Interviewer: The target is a DinB-like domain-containing protein from Bacteroidota: MDKKLISDLLEEKHQELFKWIEQQEGNYWEKGPENRWTAGQQIQHLVDSIKPLNLALSLPSFILKAKFGTTNRELRTYDEIVKKYNEKLVQYKDKARDFNSKVSTPDEKKLIKLVTTLKKQNKELQNKTQKLSNHKLDNLILPHPLLGKMPLREIIMWTAHHTEHHTRDLIENYS

The starting minibinder is: MKEGLTLEERAFALYALYEYLNWVYIPGSYGEFGDFTKEESKKVKEAVDYLKREYEKTMKEIN

Predicted complex (target, then binder):
Amino acid sequence: MDKKLISDLLEEKHQELFKWIEQQEGNYWEKGPENRWTAGQQIQHLVDSIKPLNLALSLPSFILKAKFGTTNRELRTYDEIVKKYNEKLVQYKDKARDFNSKVSTPDEKKLIKLVTTLKKQNKELQNKTQKLSNHKLDNLILPHPLLGKMPLREIIMWTAHHTEHHTRDLIENYS
Amino acid sequence: MKEGLTLEERAFALYALYEYLNWVYIPGSYGEFGDFTKEESKKVKEAVDYLKREYEKTMKEIN
């Protein structure tokens, strides 16, 4: 997937989330299925996952290369990354549940700031994706907590899917 | 080159690396969560702890 299409995908998936948020009434951030995150925790989780990526992508490339090295494999497609991520979610379902219970629950003031922050983070990530050369996107790596070492192009594509994954959960299971 | 980093650039680099590896390191999940072995999880934890100490030290030098 070329970097223009990745930025368009990031925008599309985040706009789907923001549309769902705009349709909610009342104290929606405090609501969720029993033994599941609240909608506010879902949004906090997305902010917490994109912030460190934007920080890492702000590092000079020689620091990323020195710390994490370069890839030794071919790039996966978007669909291959999605398939692998879903396999890992099934494999680690119980541990993912324990991790999810540790995400803080925002109040209304914090939620408004989180949504504003997420919008800014998404635009920042899109801009960084456009500024990175195709060579850097394909050869520099970052570790992912579930998927292991990923080329920068792959982890950015995963970020778009990650927002979609949580947005679908909100649409299907949070009312 | 590392020779070109100001104290503030060093502090940012340490902070960014710390925040990233801290996100990758999920307490109670290393070694059995994701593709990390127990040895790799230990190295990530040691790196997180080291980066935090070096960041705090560098911030003291700035202030």

Designer: All structures and effects on binding here are computed predictions, presumably reasonable guesses but not measurements.

Interviewer: How does mutating the binder's alanine 13 to methionine and alanine 16 to glycine affect recognition of the target?

Designer: Predicted recognition suffers, so the start remains our reference, the best design so far. In the first helix, Met13 gains packing against target Leu59, Pro60 and Ile63, but Gly16 loses alanine's close fit against Leu55 and Leu59. Glycine may also destabilise the helix, though the mutations' effects aren't separated.

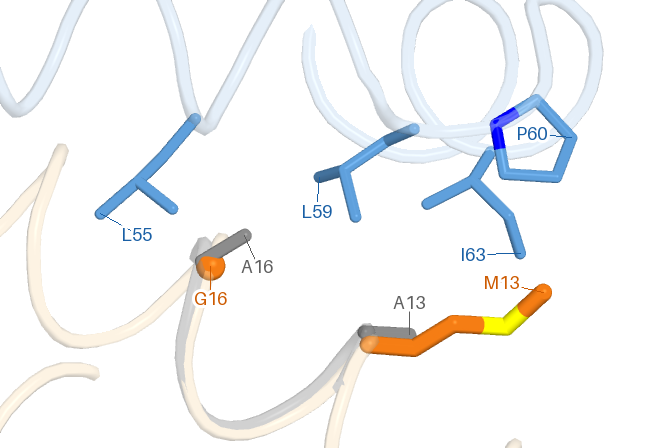
Alanine 13 to methionine and alanine 16 to glycine, with old side chains gray, new ones orange, and target Leu55, Leu59, Pro60 and Ile63 blue. Here and below, any dashes link polar atoms that lie close in one sampled model; the description keeps to bonds found in a majority of the models.

Interviewer: Does the leucine 21 to arginine variant hold the target more tightly?

Designer: Seemingly not; its predicted grip loosens greatly. Leu21, in the first helix, rests against target Phe68, whereas arginine only grazes Lys67. Trading a hydrophobic contact for a positive charge near a lysine probably explains the cost.

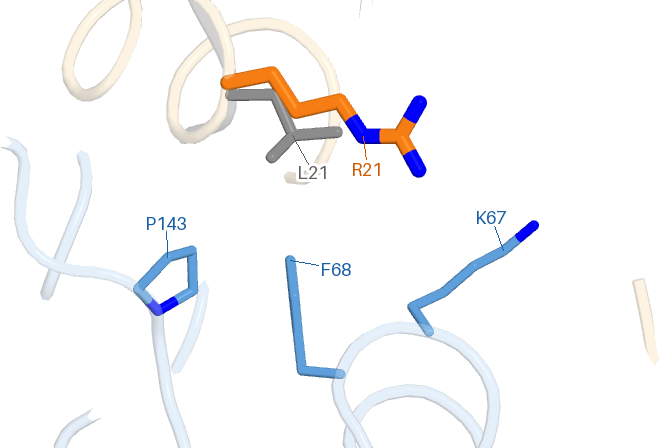
Leucine 21 to arginine, with target Lys67, Phe68 and Pro143.

Interviewer: Is lysine 2 to glutamate likely to harm binding?

Designer: No, it's predicted to be neutral. This loop lysine only brushes target Phe62, and glutamate makes no lasting contact, so there seems little to lose. The reference stays, as it does after any tie.

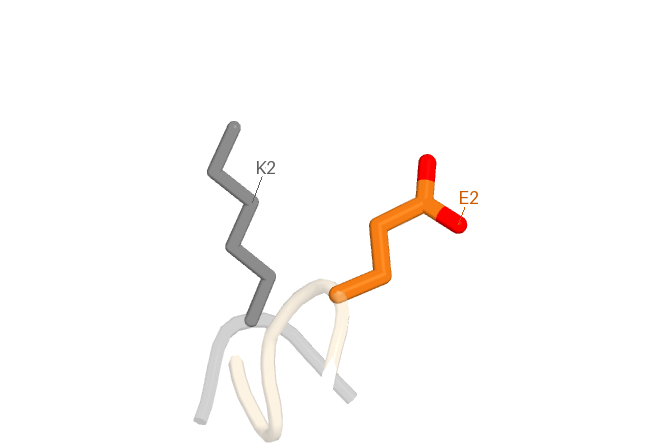
Lysine 2 to glutamate, with no target residue close enough to draw.

Interviewer: Is leucine 17 to serine with tryptophan 23 to isoleucine a neutral change?

Designer: No, it's predicted to be highly detrimental. In the reference's first helix, Leu17 meets target Leu59, Lys67 and Phe68, while Trp23 lies against Ser49, Pro52, Pro145 and Trp158. The variant can't be placed reliably, so its contacts are unknown. Losing hydrophobic bulk at either position could be responsible.

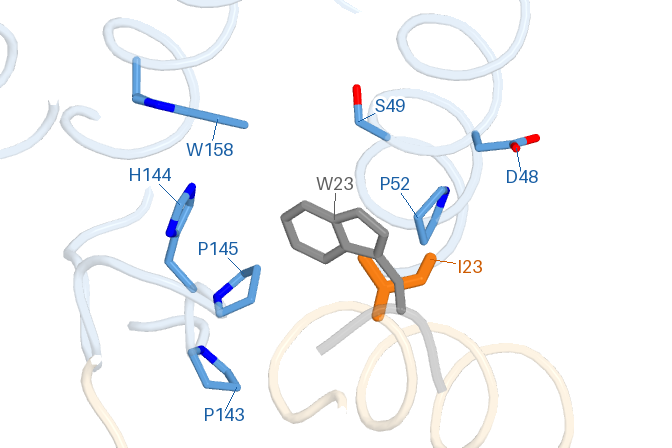
Tryptophan 23 to isoleucine, with the variant laid onto the earlier design's pose beside target Ser49, Pro52, Pro145 and Trp158.

Interviewer: What do tyrosine 15 to valine and tryptophan 23 to methionine do to recognition?

Designer: Predicted recognition suffers badly. In the reference, first-helix Tyr15 hydrogen-bonds to target Lys51 and leans on Leu55. Again, the variant's placement is uncertain. Valine may lack tyrosine's reach, and flexible methionine may replace tryptophan's broad ring poorly, but I can't divide the blame.

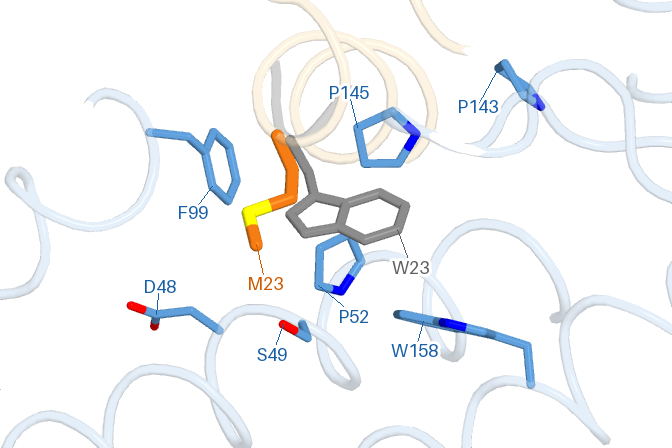
Tryptophan 23 to methionine, with target Ser49, Pro52, Pro145 and Trp158.

Interviewer: Does the variant with glutamate 32 to lysine and phenylalanine 33 to glycine hold on more tightly?

Designer: Seemingly not; its modelled grip stays similar. In the binder's loop, Glu32 has a salt bridge to target Lys95 and a backbone hydrogen bond to Tyr92, while Phe33 touches Tyr92, Lys95 and Leu146. Neither replacement keeps a stable contact, suggesting this loop arrangement contributes little.

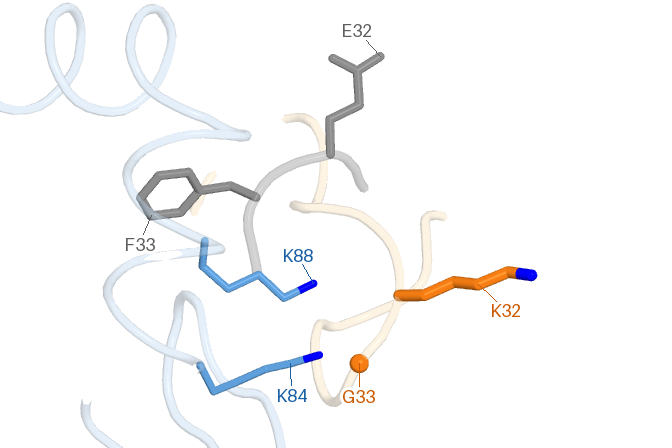
Glutamate 32 to lysine and phenylalanine 33 to glycine, with the old binder laid onto the new pose near target Lys84 and Lys88.

Interviewer: Is aspartate 35 to serine with alanine 47 to glutamate likely to be harmful?

Designer: No, it's predicted to be beneficial, and this variant becomes the reference. Loop residue 35 trades a salt bridge with target Lys88 for hydrogen bonds to the backbone of His144 and Pro145. In the second helix, Glu47 forms a salt bridge with target Lys67, which alanine doesn't reach, while binder Leu17 loses that lysine. Either mutation could supply the gain.

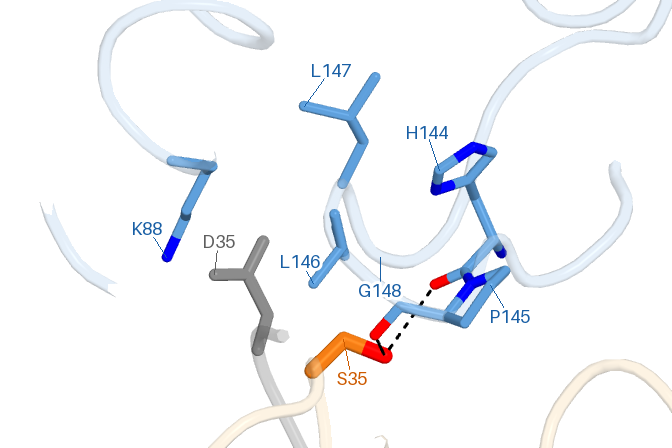
Aspartate 35 to serine, with target Lys88, His144, Pro145 and Gly148.

Interviewer: Is tyrosine 15 to valine neutral by itself?

Designer: No, it's computed to be detrimental, so tyrosine stays. Its ring covers target Leu55, which valine fails to engage, and valine also suits helices less well. The drop is smaller than when Trp23 changes too, hinting that the tryptophan matters, although the references differ.

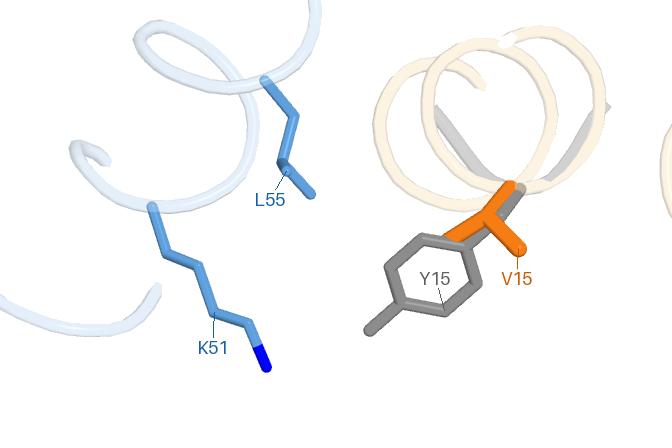
Tyrosine 15 to valine, with target Lys51 and Leu55.

Interviewer: Could you help me understand how phenylalanine 33 to tyrosine affects recognition?

Designer: Predicted recognition looks essentially the same. Phenylalanine sits against target Tyr92 and Lys95; tyrosine instead meets Gln91 and uses its backbone to hydrogen-bond with Lys88 and Tyr92. The loop apparently exchanges comparable contacts.

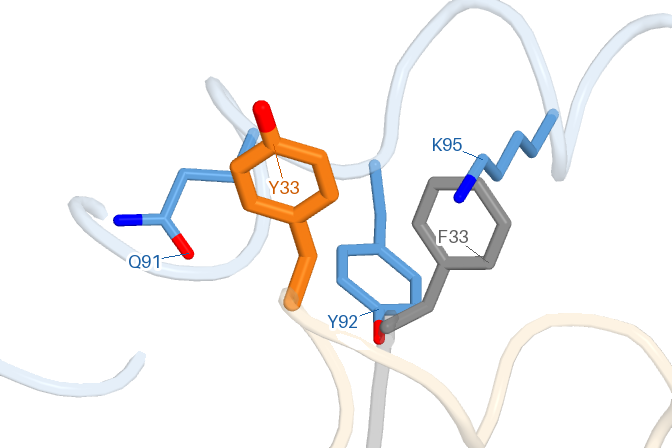
Phenylalanine 33 to tyrosine, with the old binder laid onto the new pose beside target Gln91, Tyr92 and Lys95.

Interviewer: Do phenylalanine 12 to glutamine and alanine 13 to leucine tighten the hold?

Designer: Seemingly not; the expected grip stays similar. In the first helix, Gln12 gives up phenylalanine's contacts with target Leu55, Ser58 and Leu59, while Leu13 fits against Leu59 and Ile63, which alanine only skims. Binder Tyr15 also regains its hydrogen bond to target Lys51. The gains may offset the loss.

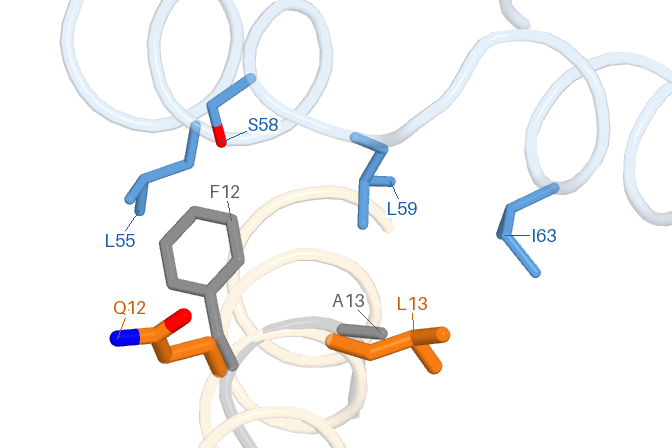
Phenylalanine 12 to glutamine and alanine 13 to leucine, with target Leu55, Ser58, Leu59 and Ile63.

Interviewer: Is proline 27 to glutamine likely to hurt binding?

Designer: No, it's predicted to help, and Gln27 joins Ser35 and Glu47 in the reference. Proline makes no persistent contact, whereas glutamine rests on target Pro145. The binder's loop also shifts: Glu32 gains a hydrogen bond to target His45, while Phe33 leaves target Tyr92 and Ser35 loses its bond to target His144. Removing proline from the first helix may relieve strain and let the loop settle differently.

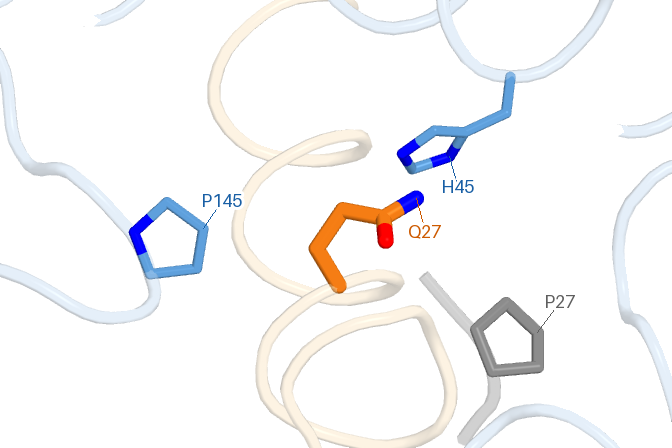
Proline 27 to glutamine, with the old binder laid onto the new pose beside target His45 and Pro145.

Interviewer: Is glycine 34 to isoleucine neutral as far as binding goes?

Designer: Yes, neutral in the prediction. This loop glycine lightly touches target Tyr92 and Lys95, and isoleucine lies more fully against Lys95. Contact with a flexible lysine may be worth little.

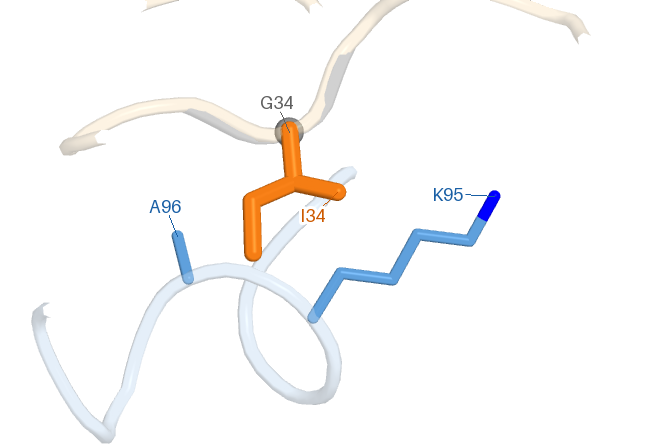
Glycine 34 to isoleucine, with target Lys95 and Ala96.

Interviewer: How does tyrosine 20 to tryptophan affect recognition?

Designer: Modelled recognition is essentially unchanged. From the first helix, either ring nestles among target Pro52, Leu53, Ala56, Leu142 and Pro143 and hydrogen-bonds to the Pro143 backbone. Tryptophan also reaches Ile155, but binder Val24 loses contact with target Pro143. Both aromatics seem to do the same job.

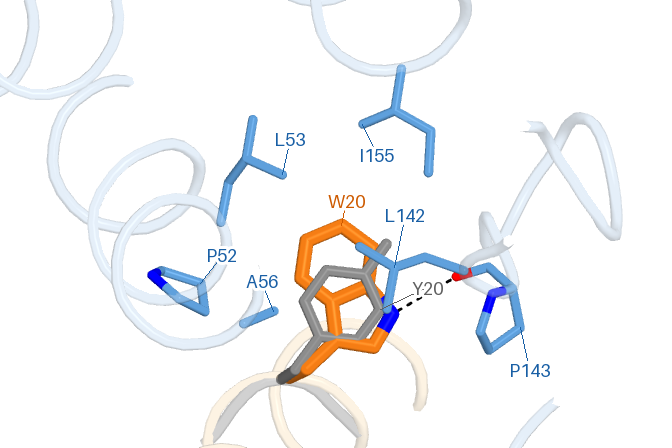
Tyrosine 20 to tryptophan, with target Pro52, Leu53, Ala56, Leu142, Pro143 and Ile155.

Interviewer: Does the variant with tyrosine 30 to leucine and phenylalanine 36 to valine hold on more tightly?

Designer: Seemingly not; its predicted grip loosens, so the reference stands. Tyr30, in the first helix, lies along target Lys102, whereas leucine merely grazes Phe99. In the loop, Val36 keeps little of phenylalanine's contact with target Pro145, and Ser35 loses target Leu146. Either missing ring might account for the decline.

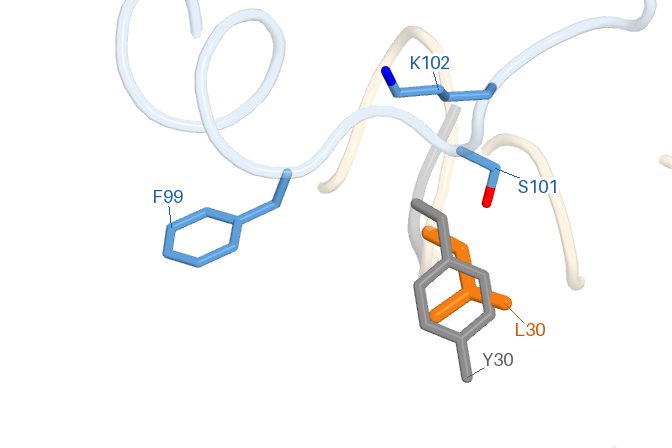
Tyrosine 30 to leucine, with target Phe99, Ser101 and Lys102.

Interviewer: Is glutamate 32 to threonine with phenylalanine 33 to methionine likely to be harmful?

Designer: No, it's expected to be neutral. In the current reference, Glu32 hydrogen-bonds to target His45, Tyr85, His162 and His166; threonine instead touches Trp37. Met33 keeps phenylalanine's contacts with target Tyr85, Pro145, Leu146 and Trp158, but loses Leu89 and His144. The contacts don't explain why these losses cost so little.

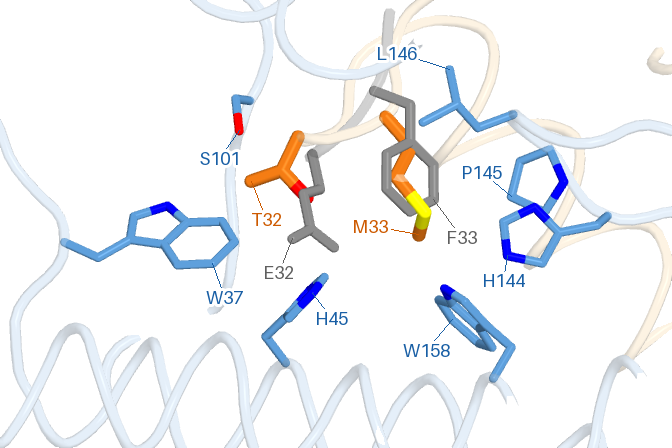
Glutamate 32 to threonine and phenylalanine 33 to methionine, with target Trp37, His45, Pro145, Leu146 and Trp158.

Interviewer: Is glycine 34 to asparagine a neutral change?

Designer: Yes, it's predicted to be neutral. Asparagine rests against target Lys95 and hydrogen-bonds to its backbone, where glycine hardly makes contact. As with isoleucine, extra contact here seems to add little.

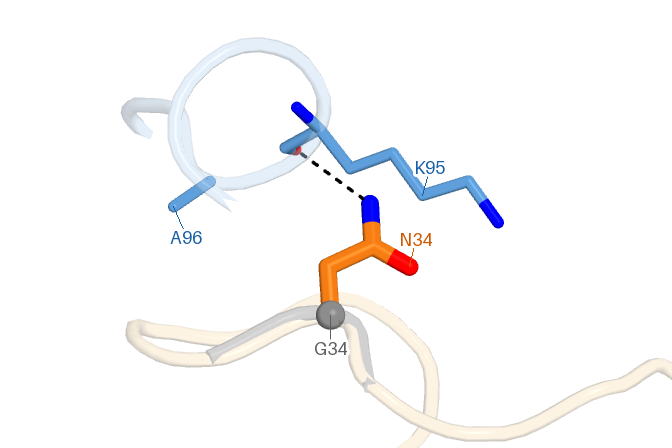
Glycine 34 to asparagine, with target Lys95 and Ala96.

Interviewer: What does phenylalanine 36 to serine do to recognition?

Designer: Predicted recognition looks much the same. Serine loses the ring's contact with target Pro145, so that contact appears dispensable. This points toward the loss of binder Tyr30 as the problem in the earlier pair, though serine and valine needn't behave alike.

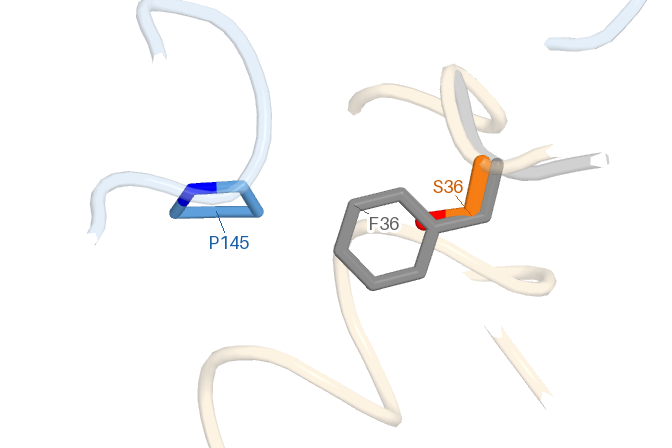
Phenylalanine 36 to serine, with target Pro145.

Interviewer: Which design comes out best overall?

Designer: The one carrying proline 27 to glutamine, aspartate 35 to serine and alanine 47 to glutamate. Its predicted binding is far better than the start's, and its interface is confidently modelled.

Its sequence is: MKEGLTLEERAFALYALYEYLNWVYIQGSYGEFGSFTKEESKKVKEEVDYLKREYEKTMKEIN

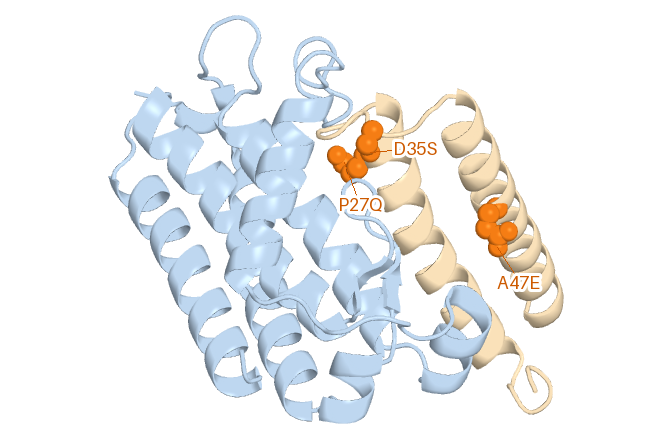
The whole final complex, with the target pale blue, the binder pale orange and side chains that differ from the start as orange spheres.

Interviewer: What does this target want from a binder?

Designer: The predictions favor a helix with a hydrophobic face. Leucine at binder position 21 against target Phe68 and tyrosine at 15 against target Leu55 have support from single mutations. Paired mutations suggest keeping the binder's small Ala16, aliphatic Leu17, and aromatic Trp23 and Tyr30. Position 20 accepts tyrosine or tryptophan, each offering a ring and a hydrogen bond to the target's Pro143 backbone.

Around that face, they favor glutamine over proline at 27, and the combination of serine at 35, bonding to the target's Pro145 backbone, with glutamate at 47, pairing with target Lys67. Binder loop positions 32, 33, 34 and 36 tolerate varied side chains, and added contacts there bring no clear predicted gain. The changes to avoid are arginine at 21, valine at 15 and, less certainly, glycine at 16 or smaller side chains at 17, 23 and 30.